# Fitting a minibinder to a phosphohydrolase-associated domain

The starting design is a 65-residue minibinder that lays its first and third helices against a largely helical site on the target, a phosphohydrolase-associated domain-containing protein from Actinomycetota.

Target sequence: MSWADRIAYVCHDFEDAVHADIVTLDDLPAVVLDRCGPRRSTWLSAFIQGVVEGSVAAGRVAMSEPLAEALAAFRSLNYERIYLRPESLAQGRAVVSVLQGLVEHFAARPERIPGSDSPDPSGIEALHRSIAYVAGMTDRFACQAAIDELHWPEQELPRGLDAHHPRTV

Starting binder: SLLSEEDRKFMMELIKMALEQKKDDPDVSEFLSSDEINKDSLRRFLRENSDKFGMLLRAFIVIFN

Modelled complex:
């Protein structure tokens, strides 16, 4: 992954979170404000310049130390305030629980997997078939299967599987 | 991490299987053929393909904080 990709993800995720009212611009790390400025356009410019200056100094593709520190602080804030936020973690744990439940369910009931023509599979084979079946599900199909097969309460399903609007977190 | 080691291993196996099953998709095939498969590139790929992998993206974020 290029430095441009790493920079873009950090800046985009924070701005999306600001638009979703998960964080505010005042949450921007002080080192980022001081070294990169107050806005997305200044962050991108500063980090790109940090790669240019760092690469000239190192004789290879690199980030300058001051901007590497700022980028690390920015990424740490995004993890703490956006990705590891209790609401986001609850959504992620619910996803893991739904998927685990589906795999357990179909591993115990391999006849429920469509197209199961084989005789009773072994425990390992049944588990593998179940993992393969669940891995092939779309989000919508998996959520519906959780309702239908696991009797999962509809209100406890993970919400906001729309990746561009994390406002449900 | 916020998951047990067993839960993390389970979710990585599921993600691996989901990618393998969709390798006929050109975007998935290109990603699997790259020499840049790591935590950051996988997160980026799942995010860019969240219409196909949205639940797995959310699970991945919990796995790798």

Binder helix 1 covers a hydrophobic patch including target Leu99, Ile131 and Ala135, while helix 3 reaches target Asp13, Tyr83, Val95 and Asp139. All structures and changes in binding here are computed, and none is confirmed by measurement. Each step mutates the template, the best binder so far.

## Across both helices

Q: What happens on changing phenylalanine 10 to histidine and glycine 54 to histidine?

A: Predicted affinity falls sharply, and the template stays. Binder Phe10 originally lies against target Leu99, Gln100 and Val103, while Gly54 grazes target Asp139. The variant cannot be placed reliably, and neither mutation can be blamed alone.

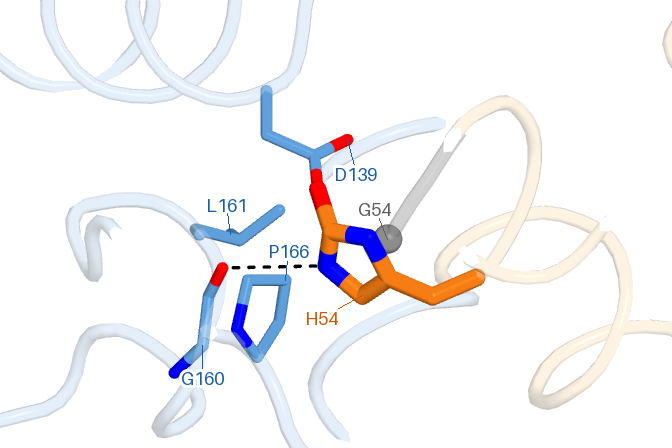
Glycine 54 to histidine, with the old residue gray, the new orange, and target residues including Asp139 and Leu161 blue. Dashes in these pictures mark polar contacts in a single prediction; only those that persist from model to model count as bonds in the text.

Q: What about glycine 54 to arginine alone?

A: It scores below the template and is dropped. Arginine hydrogen-bonds to the backbone of target Gly160, but binder Glu13 leaves target Ile131. A long side chain here may disturb how the helices sit.

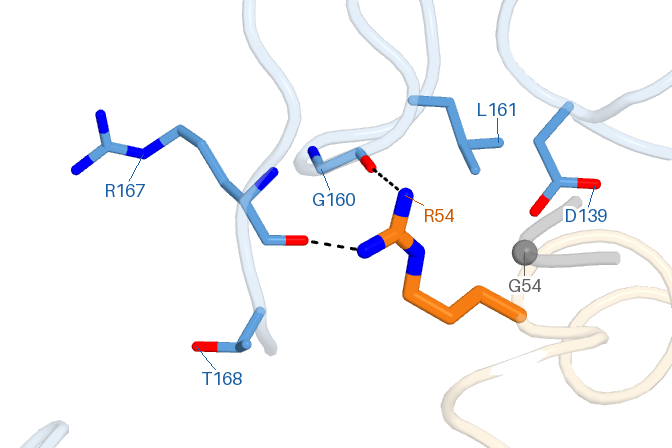
Glycine 54 to arginine, with target Asp139, Gly160 and Leu161.

Q: How do leucine 14 to isoleucine and methionine 55 to leucine fare?

A: Predicted affinity is about unchanged, so the template stands. Binder residue 14 keeps target Ala135 but loses Leu99, Ile131 and Val134, and residue 55 also loses target Leu99. Both remain hydrophobic, which may explain the tolerance.

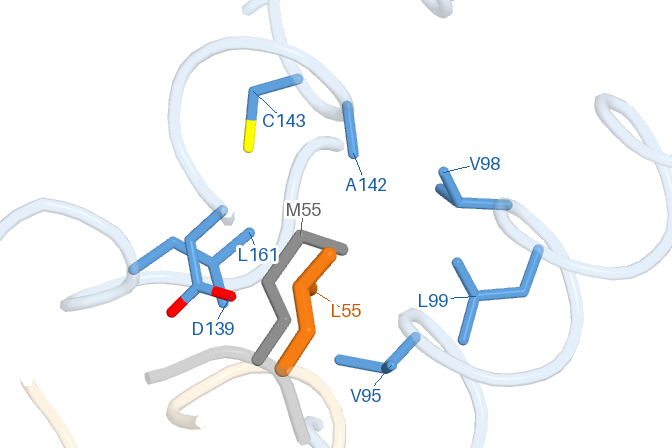
Methionine 55 to leucine, with target Val95, Leu99 and Asp139.

Q: What follows from arginine 44 to valine and valine 62 to arginine?

A: The pair scores far below the template and is discarded. Binder Arg44 originally touches target Met1, and Val62 meets target Leu89 and Gly92. No dependable pose emerges to explain the loss.

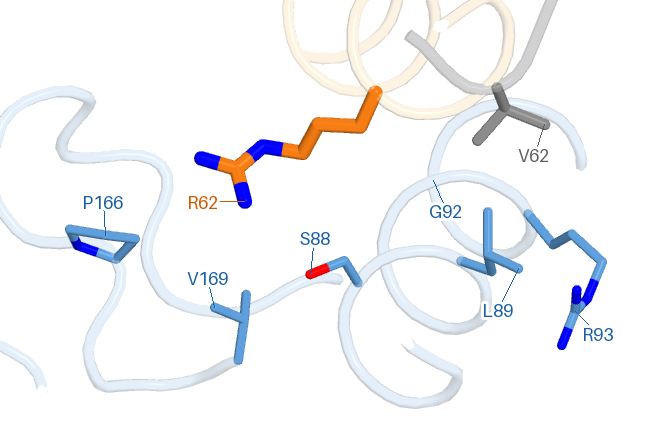
Valine 62 to arginine, overlaid on the earlier pose, with target Leu89, Gly92 and Arg93.

Q: And glutamine 21 to lysine with isoleucine 63 to leucine?

A: Predicted affinity rises, and both mutations enter the template. Lys21 lies along target Ala132, Ala135 and Gly136, without glutamine's hydrogen bonds to the backbone in this model. Binder residue 63 has no steady contact either way, while Ala59 gains target Val95. Either mutation could be responsible.

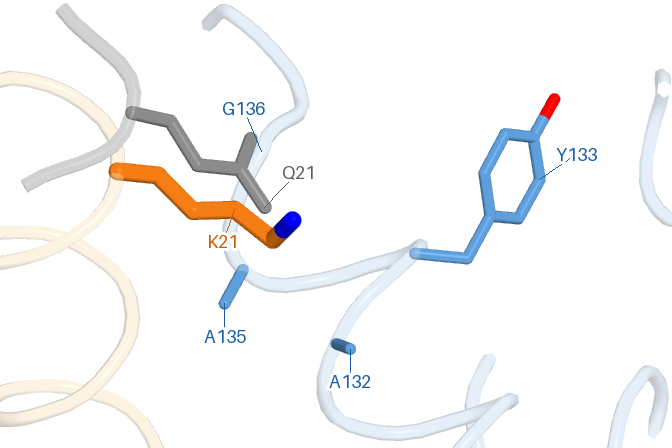
Glutamine 21 to lysine, with target Ala132, Ala135 and Gly136.

Q: What do alanine 18 to valine and serine 50 to threonine do?

A: They are predicted to diminish binding greatly and are not kept. Binder residue 18 still meets target Ala135, while residue 50 moves from the fringe of target Asp139 and Arg167 onto Tyr83. The binder shifts, perhaps to accommodate the bulk, and its Met55 loses target Leu99 and a backbone hydrogen bond to target Asp139.

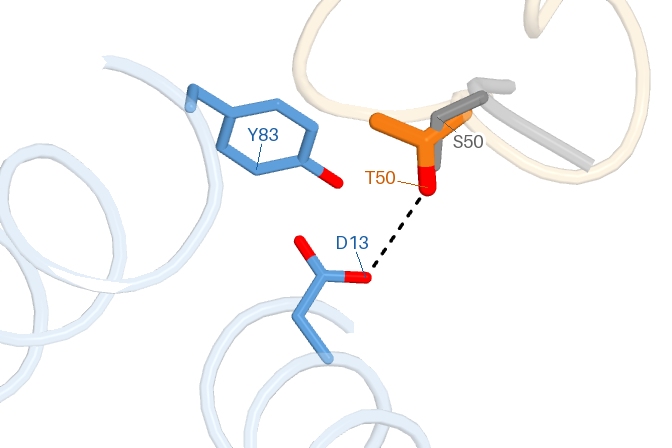
Serine 50 to threonine, with target Asp13 and Tyr83 and the old binder overlaid on the new pose.

Q: How does valine 62 to tyrosine compare?

A: It scores about level with the template, which keeps valine. The ring retains target Leu89 and Gly92 and adds Arg93 and Val96. However, binder Leu3 and Met11 lose target Val96, so gains and losses may cancel.

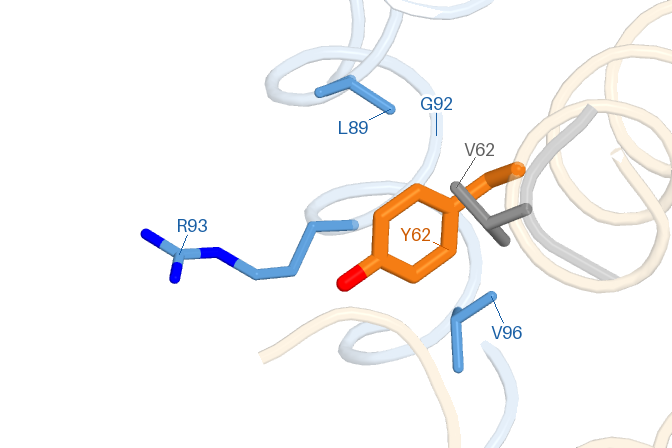
Valine 62 to tyrosine, with target Leu89, Arg93 and Val96 and the old binder overlaid on the new pose.

Q: What comes of phenylalanine 10 to serine, in helix 1?

A: Predicted affinity is far lower, so phenylalanine stays. Small, polar serine gives up target Leu99, Gln100 and Val103, merely brushing Leu127 and Ile131 as the binder shifts. The ring probably anchors helix 1 on this hydrophobic patch.

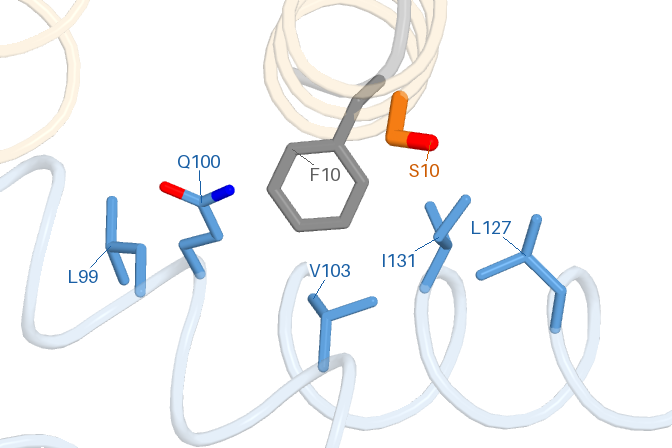
Phenylalanine 10 to serine, with target Leu99, Val103 and Ile131.

## The later turns of helix 3

Q: What comes of arginine 58 to tyrosine?

A: It is predicted to boost binding greatly and joins the template. Arginine touches target Val95 and Leu161 and hydrogen-bonds to the backbone of Arg159 and Gly160. Tyrosine keeps target Val95 and adds Ser88, Gln91, His165 and Val169. Elsewhere, binder Asp40 and Arg43 gain target Tyr79 and Tyr83, respectively. A rigid ring may better fill the space between the target's helix and tail.

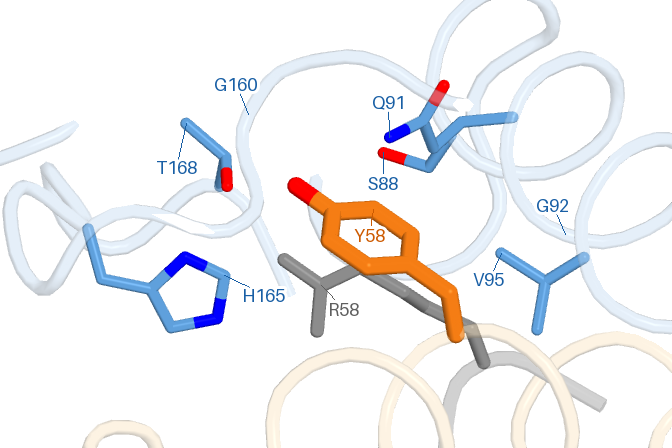
Arginine 58 to tyrosine, with target Ser88, Gln91, Val95 and His165.

Q: And next door, alanine 59 to valine?

A: Predicted affinity falls, and alanine stays. Both side chains only skim target Val95, Val96 and Leu99, but binder Met55 now loses target Val98. The branched side chain may crowd its neighbours.

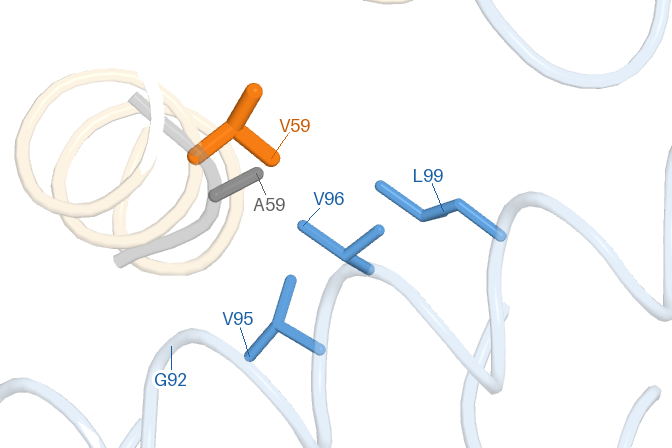
Alanine 59 to valine, with target Gly92, Val95, Val96 and Leu99.

## The charged stretch of helix 3

Q: What is the effect of arginine 44 to glutamate with arginine 47 to alanine?

A: The variant scores far below the template and is set aside. Binder residue 44 trades target Met1 and Tyr9 for a salt bridge to target Arg75. Binder residue 47 loses its salt bridge to target Asp13 and its hydrogen bond to target Val169's backbone. The new charge pair apparently cannot compensate.

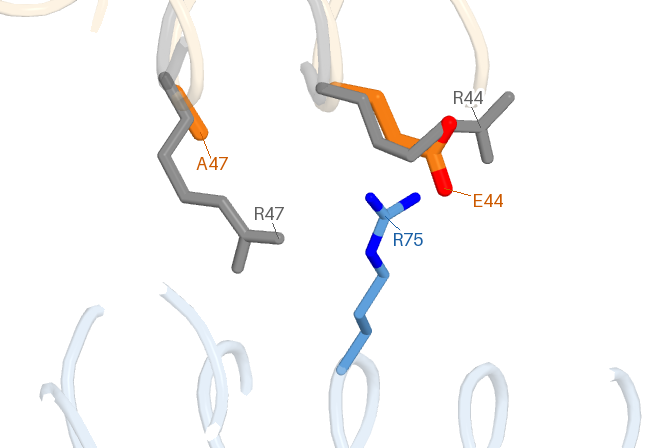
Arginine 44 to glutamate and arginine 47 to alanine, with target Arg75 and the old binder overlaid on the new pose.

Q: What about arginine 47 to histidine, with aspartate 7 to glutamate in helix 1?

A: Predicted affinity is lower, and neither is kept. Binder residue 7 grazes target Gln100 either way. His47 touches target Val169 but loses the hydrogen bond to it and the salt bridge to target Asp13. That is the likelier cause, though no step isolates it.

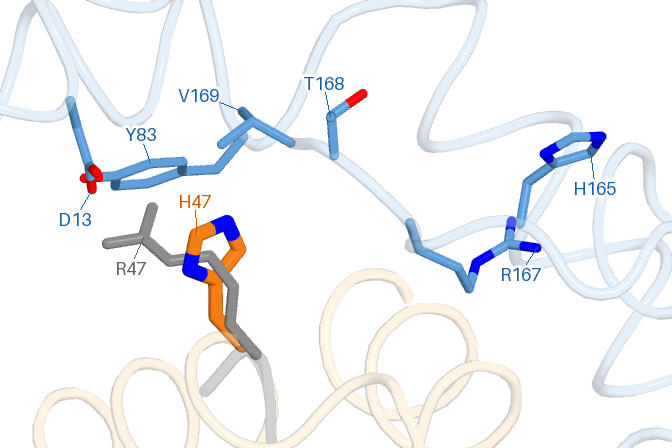
Arginine 47 to histidine, with target Asp13 and Val169.

Q: How does arginine 43 to glutamate fare?

A: It is predicted to diminish binding and is dropped. Glutamate still hydrogen-bonds to target Tyr79 but loses Tyr83 and Val169. Arginine's reach and positive charge probably suit this spot near target Asp13.

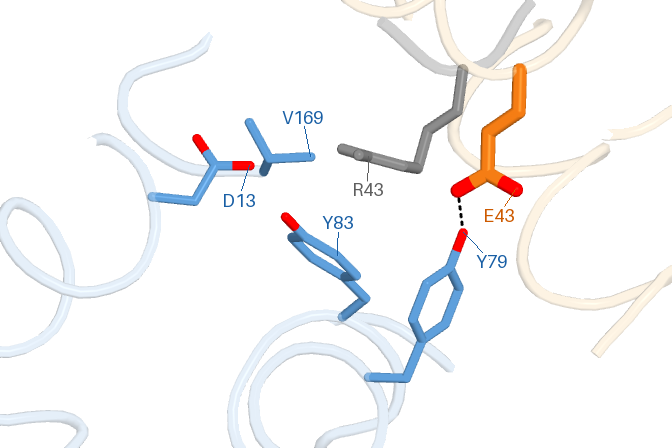
Arginine 43 to glutamate, with target Asp13, Tyr79, Tyr83 and Val169.

Q: And arginine 44 to serine?

A: Predicted affinity falls steeply, so arginine remains. Serine keeps target Tyr9 but loses Met1, and distant binder Phe64 leaves target Tyr79 and Leu84. The local change seems small for such a drop, so Arg44 may help seat the whole helix.

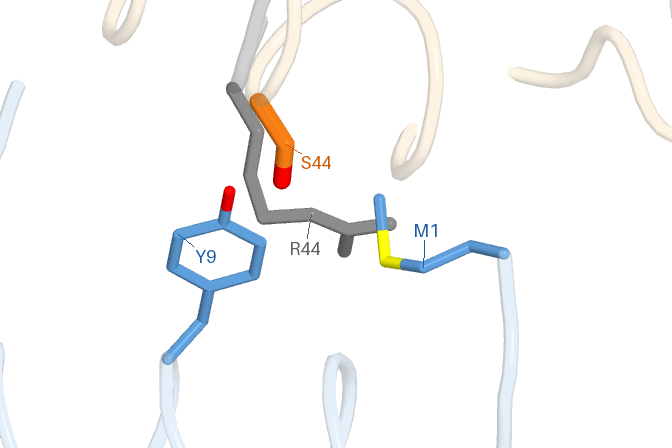
Arginine 44 to serine, with target Met1 and Tyr9.

## Beside the target's Ser88 to Leu99 stretch

Q: What does alanine 59 to methionine do?

A: It scores far below the template and is rejected. Alanine sits just off target Gly92, Val95, Val96 and Leu99, while the variant yields no trustworthy placement. As with valine, limited room is a plausible explanation.

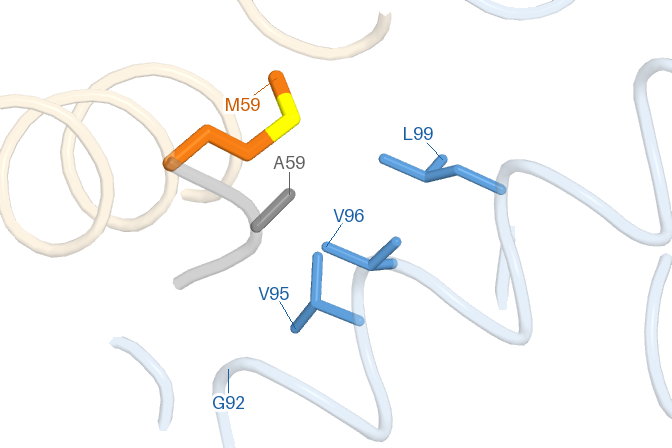
Alanine 59 to methionine, with target Gly92, Val95, Val96 and Leu99.

Q: How does isoleucine 61 to threonine compare?

A: Predicted affinity is lower, and isoleucine stays. Threonine exchanges target Ser88 and Val169 for Tyr83, while binder Met55 loses target Val98. The larger, nonpolar isoleucine may hold the target's tail better.

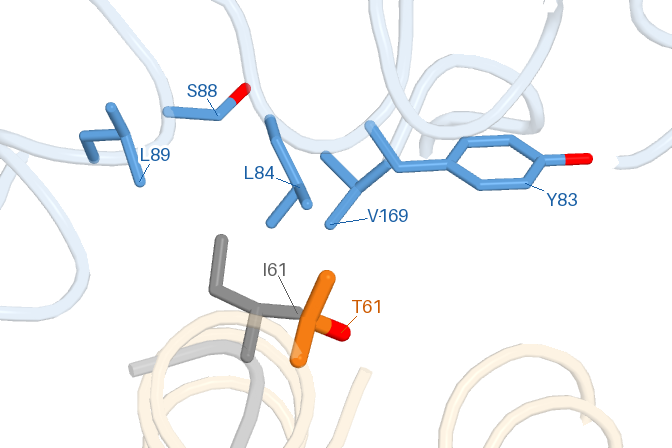
Isoleucine 61 to threonine, with target Tyr83, Ser88 and Val169.

## The whole interface

The best design carries glutamine 21 to lysine, isoleucine 63 to leucine and arginine 58 to tyrosine. Its predicted affinity is far higher than the starting design's, and its interface is modelled with confidence.

Final binder: SLLSEEDRKFMMELIKMALEKKKDDPDVSEFLSSDEINKDSLRRFLRENSDKFGMLLYAFIVLFN

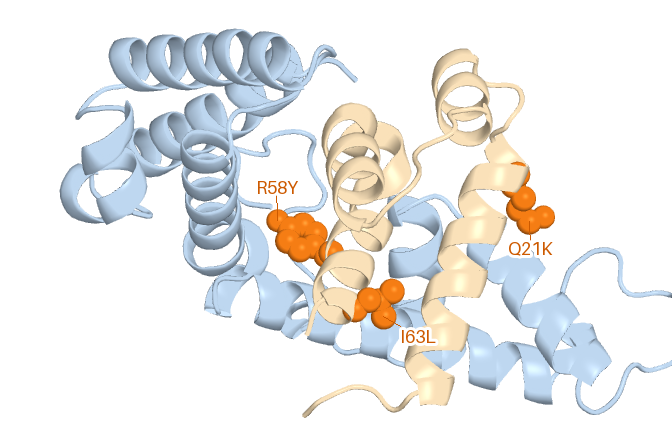
The final complex, with the target pale blue, the binder pale orange and the mutated side chains as orange spheres.

The predictions favor aromatic rings at two binder positions: Phe10 against target Val103 and Ile131, and Tyr58 between target Val95 and the tail. Hydrophobic side chains at binder positions 14, 55 and 61 support them, with conservative swaps tolerated at 14 and 55, while position 62 accepts valine or tyrosine. Binder Lys21 and Leu63 are favored as a pair.

The predictions also favor long, positive arginines at binder positions 43, 44 and 47, facing target Tyr79, Tyr9 and Asp13, respectively. They argue against shortening these or reversing their charge, against small polar residues at binder positions 10 and 61, and against added bulk at 54 and 59.